User: The target is the bacterial molybdopterin synthase catalytic subunit.

Target sequence: MVIVSKDPIDPATMFEKIEKSRGGSVLLHYAVVKQKVGSSVSEGIHFERVGDMEGELSAISSDMKRQWDIEDVLLVRRTGTLELGDIISLVAVSSPSSKDAFEACRHGLERLKGMKTITKAERFL

Starting minibinder: DDDDDDDDYDDILIVVDPGSANPRARAVKSPEDELGLNVSVEQLRRYAKAFADRFGMEFEVVQ

Advisor: All structures and binding outcomes here are computed predictions, not measurements.

User: What is the net effect of D11H/P18M on binding?

Advisor: Essentially none is predicted, so the starting design remains the parent sequence. In the binder's first strand, histidine keeps the aspartate's hydrogen bond and packing with target H29. In the following loop, methionine trades proline's packing against target G24 and S25 for K20 and V26, adding a backbone hydrogen bond to G24.

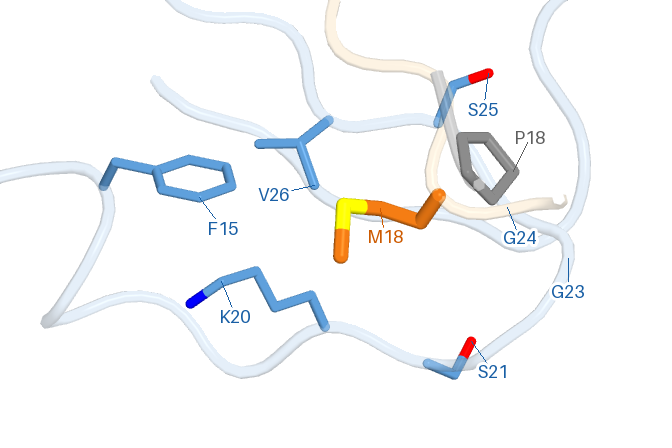
P18M near target K20, G24, S25 and V26, with the old side chain gray, the new one orange and target residues blue. The close-ups each come from a single predicted structure, whose polar contacts are dashed; the description keeps to bonds found in a majority of the models.

User: Does Y47Q hurt binding?

Advisor: No, it is predicted to help greatly and joins the parent sequence. The tyrosine, in the binder's first helix, packs against target P11, V32 and I87 and hydrogen-bonds to G85's backbone. Glutamine instead touches and hydrogen-bonds to target Y30, while binder D17 gains a hydrogen bond to target S25. The slimmer polar side chain may let the binder settle better.

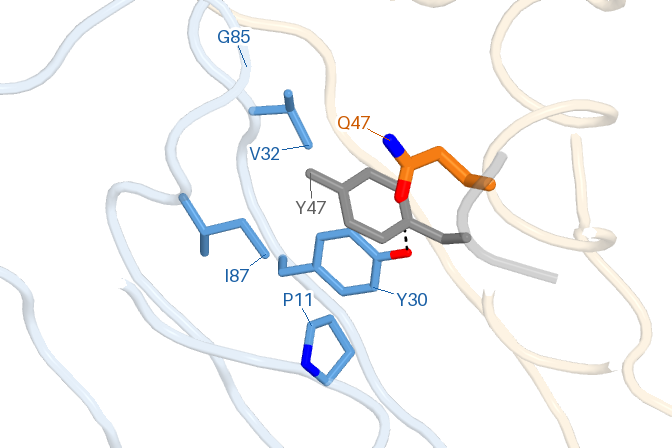
Y47Q with target P11, Y30, V32, G85 and I87.

User: Does I14L/S20A outperform the parent sequence?

Advisor: No, it is predicted to underperform badly. Strand position 14 keeps its backbone hydrogen bond to target L28 and its packing on Y30, and loop position 20 has no lasting contact either way. The contacts leave the loss unexplained.

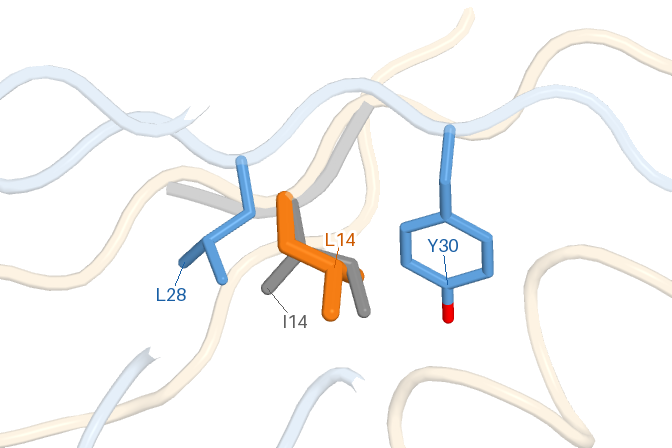
I14L beside target L28 and Y30.

User: Is binding enhanced by L13V/F51I?

Advisor: No, predicted binding is sharply diminished, with no reliable placement of the binder. In the parent sequence, strand residue L13 rests on target L27, H29 and F102, and helix residue F51 on target P11, A12, F15 and L28. Smaller side chains may underfill either patch.

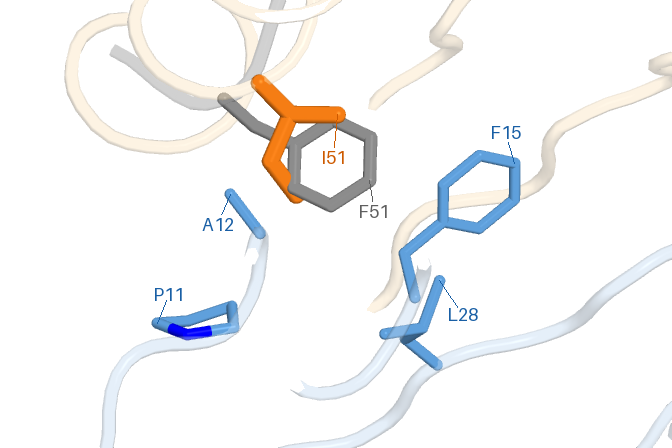
F51I with target P11, A12, F15 and L28.

User: Would I regret ordering D11N/Q47W?

Advisor: Probably; predicted binding gets much worse, and the binding mode becomes uncertain. The mutations replace the binder's hydrogen-bond partners for target H29 and Y30. Tryptophan's bulk may be unwelcome, as tyrosine's seems to be, but its effect is not isolated.

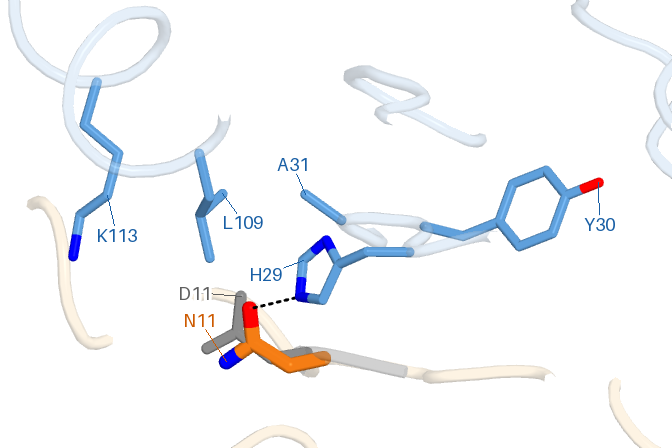
D11N near target H29, Y30 and A31.

User: What does D6N do to binding overall?

Advisor: It gives a predicted net loss. This loop aspartate has no persistent target contact, and asparagine only grazes target K34. Removing negative charge near target lysines might weaken longer-range attraction.

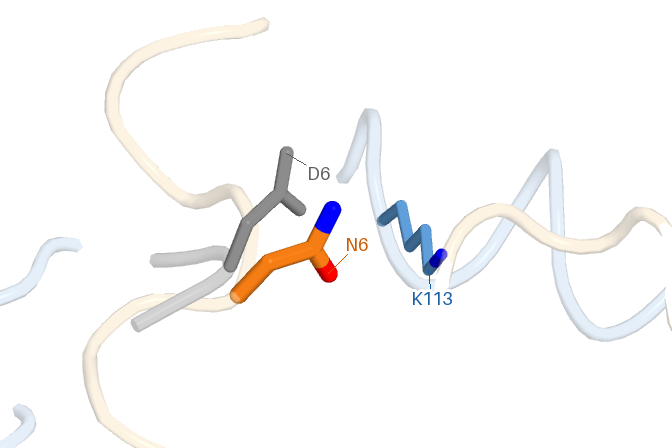
D6N with target K113.

User: Does P18V hurt binding?

Advisor: Yes, severely, in the prediction. Valine keeps proline's contacts with target K20 and V26, adding F15, G23 and a backbone hydrogen bond to G24. However, binder D17 loses its hydrogen bond to target S25, which may matter more than the added contacts.

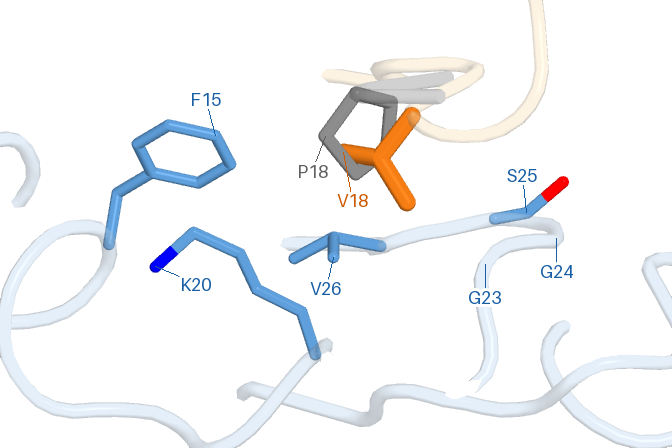
P18V among target F15, K20, G23, G24, S25 and V26.

User: Does D10R beat the parent sequence?

Advisor: No, it is predicted to fall far short, with no dependable pose. Binder D10 pairs its backbone with target V32 and forms a salt bridge with K34. Arginine reverses the charge, probably turning attraction into repulsion.

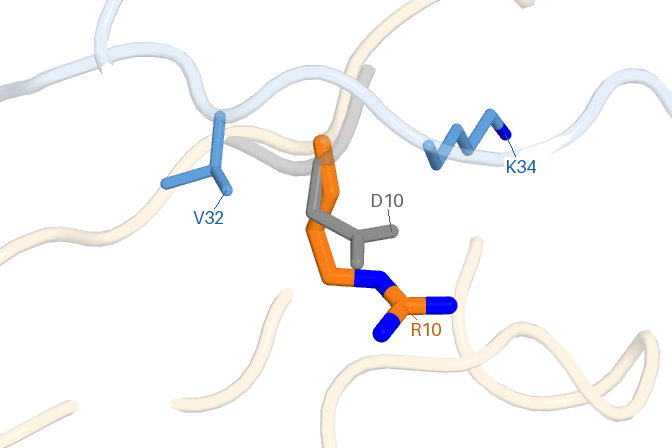
D10R beside target V32 and K34.

User: Does I12F enhance binding?

Advisor: No, modelled binding drops steeply. This strand position keeps its backbone hydrogen bond and packing with target Y30, and the ring also reaches V32. The contacts show no clear cause, though isoleucine's branched shape may suit the strand better.

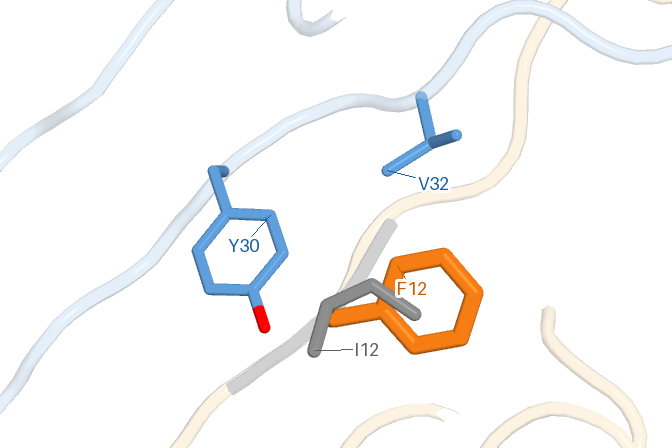
I12F against target Y30 and V32.

User: Is D11N/R54F a variant I'd regret?

Advisor: Probably; binding is predicted to be far weaker, and the complex is poorly defined. Binder R54, in the helix, packs on target A12 and forms a salt bridge with the target's D10, which phenylalanine cannot do. D11N also alters target H29's partner, so either mutation could be responsible.

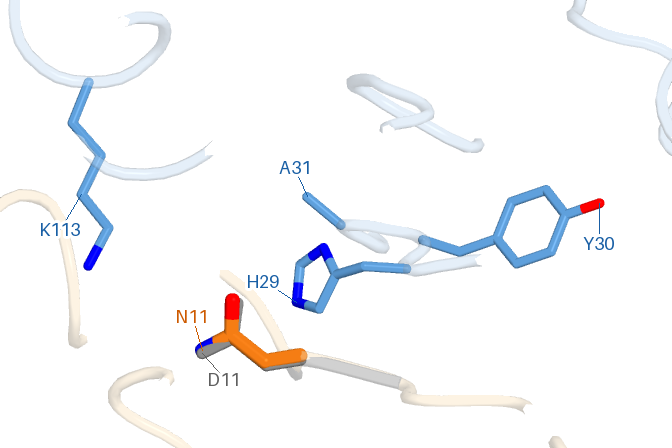
D11N with target H29, Y30, A31 and K113.

User: What is the net effect of D10I/E34D?

Advisor: A large predicted loss. Isoleucine keeps the backbone bond to target V32 and packing on K34, but forfeits the salt bridge. At binder loop position 34, the shorter aspartate loses contact with target R106. Both changes plausibly contribute.

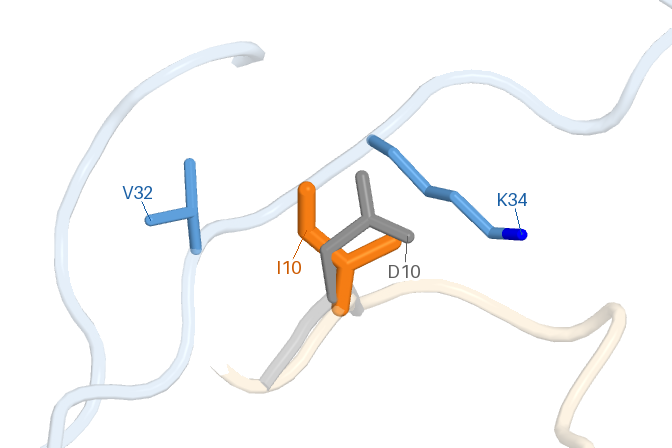
D10I near target V32 and K34.

User: Does L13F/V16N harm binding?

Advisor: Yes, predicted binding suffers heavily, and no convincing pose emerges. Binder V16 packs on target F15 and pairs its backbone with V26, a poor setting for polar asparagine. Phenylalanine might also crowd leucine's site beside target L27, H29 and F102.

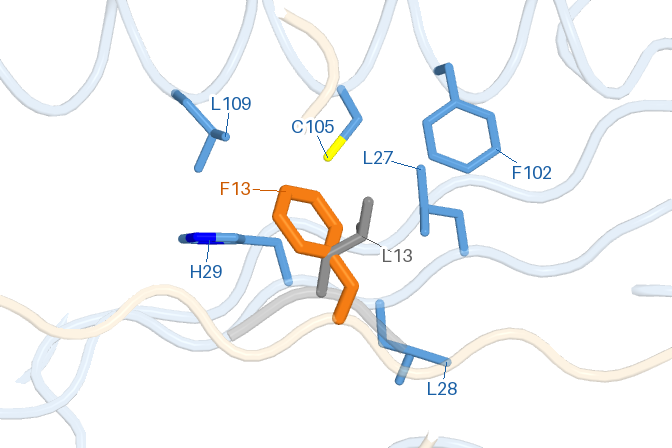
L13F among target L27, H29, F102, C105 and L109.

User: Does L37I outperform the parent sequence?

Advisor: No, it is predicted to do far worse. Neither side chain at this loop position holds a target contact, so any explanation, such as disturbed packing within the binder, is speculative.

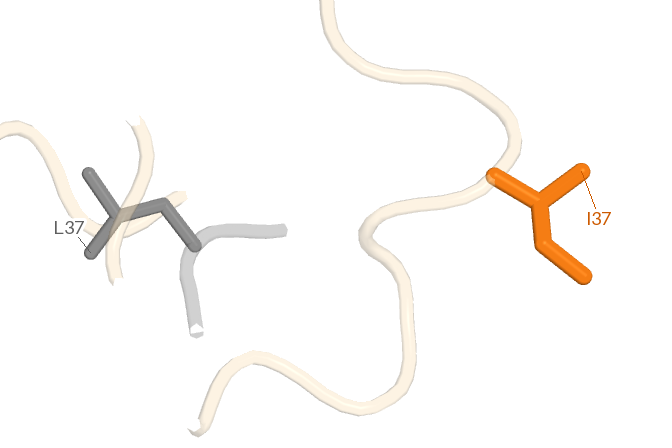
L37I, with the old binder overlaid on the new pose and no target residue close enough to draw.

User: Is binding improved by D8E/D33E?

Advisor: No, it is greatly diminished in the model. At loop position 8, glutamate retains the backbone bond to target K34 and salt bridge with K120, but loses packing on I45. Loop position 33 loses its faint contact with target R106. Binder P18 also slips from target K20 and V26 toward G24, suggesting a wider shift.

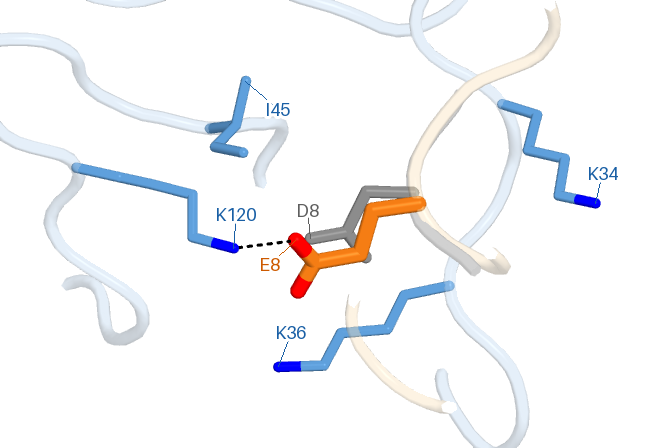
D8E with target K34, K36, I45 and K120.

User: Would I regret choosing D11S/V16K?

Advisor: Probably; predicted binding is much poorer, and the binder's position is unresolved. Serine may be too short for aspartate's hydrogen bond to target H29, while lysine puts charge where valine meets the hydrophobic target F15.

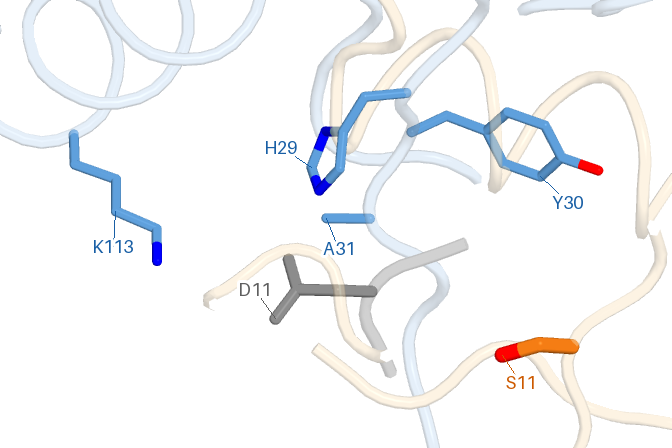
D11S overlaid on the parent sequence's pose, near target H29, Y30, A31 and K113.

User: How does D8P/L35F change binding overall?

Advisor: It gives a clear predicted gain, and both mutations enter the parent sequence. Proline keeps the backbone bond to target K34 and packing on I45, giving up the K120 salt bridge. At loop position 35, leucine only brushes target F102, R106 and L109, whereas phenylalanine packs against these and C105. Fuller coverage of that helix or a stiffer loop at position 8 could explain the gain.

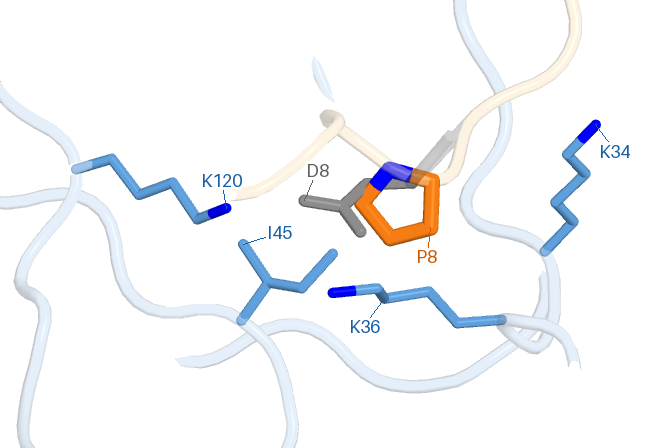
D8P with target K34, K36, I45 and K120.

User: Does I12F hurt binding in this parent sequence?

Advisor: Yes, predicted binding is plainly worse. Phenylalanine again keeps the target Y30 contacts and adds V32, and binder Q47 regains packing on Y30, lost with D8P/L35F. Extra contact apparently does not mean a better fit.

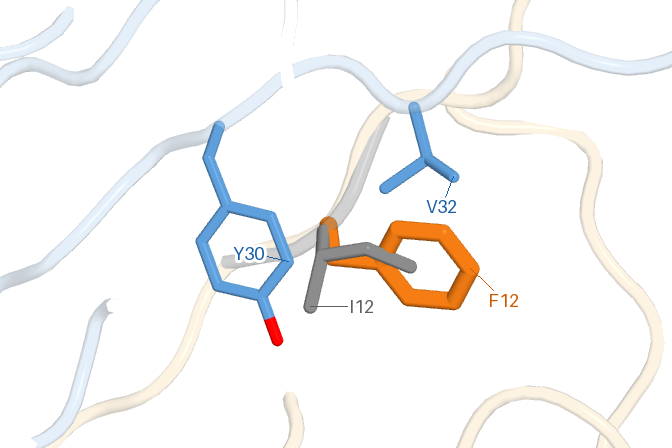
I12F beside target Y30 and V32.

User: Does D10R/I14L outperform the parent sequence?

Advisor: No, it is predicted to lag far behind. Arginine keeps the backbone bond to target V32, but replaces the K34 salt bridge with neighboring positive charges. Leucine preserves isoleucine's contacts with target L28 and Y30, while binder F35 loses target L109. Repulsion is a likely contributor, though I14L may share the blame.

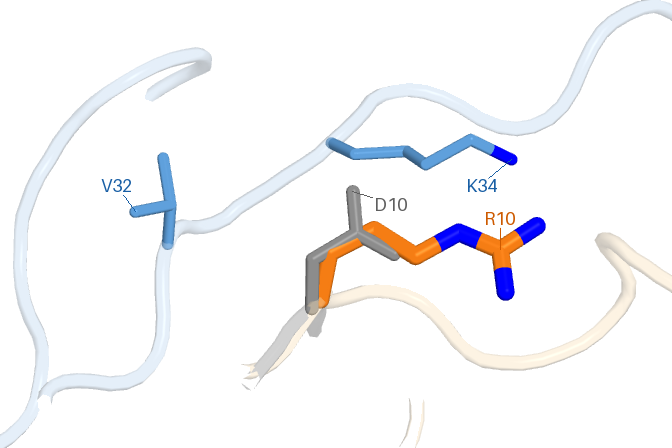
D10R next to target V32 and K34.

User: Which design is best overall?

Advisor: D8P/L35F/Y47Q, with a confidently modelled interface and far better predicted binding than the start.

Final sequence: DDDDDDDPYDDILIVVDPGSANPRARAVKSPEDEFGLNVSVEQLRRQAKAFADRFGMEFEVVQ

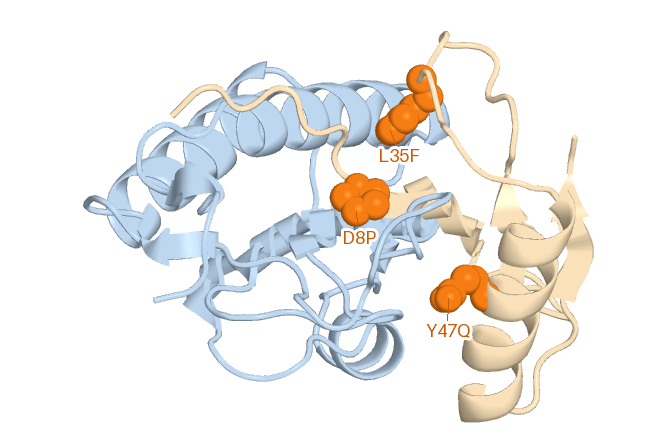
The final complex, with the target pale blue, the binder pale orange and side chains differing from the start as orange spheres.

User: What does this target want from a binder?

Advisor: The predictions favor a strand whose backbone pairs with target V26, L28, Y30, V32 and K34. Along it, they favor an acid at binder position 10 facing target K34, a hydrogen-bonding aspartate or perhaps histidine at 11 facing target H29, and aliphatic side chains at 12 through 16.

In the binder's helix, they favor glutamine over tyrosine at 47, by target Y30. The best design also keeps F51 and F55 against target A12 and F15, and R54 paired with the target's D10. In the binder's loops, P8 and F35 are favored together, with the ring covering target F102, C105, R106 and L109.

They argue against arginine at binder position 10, phenylalanine at 12, valine at 18 and, less certainly because the mutations are paired, leucine at 14 or polar residues at 16. Even conservative mutations with little target contact, such as D6N and L37I, can weaken predicted binding.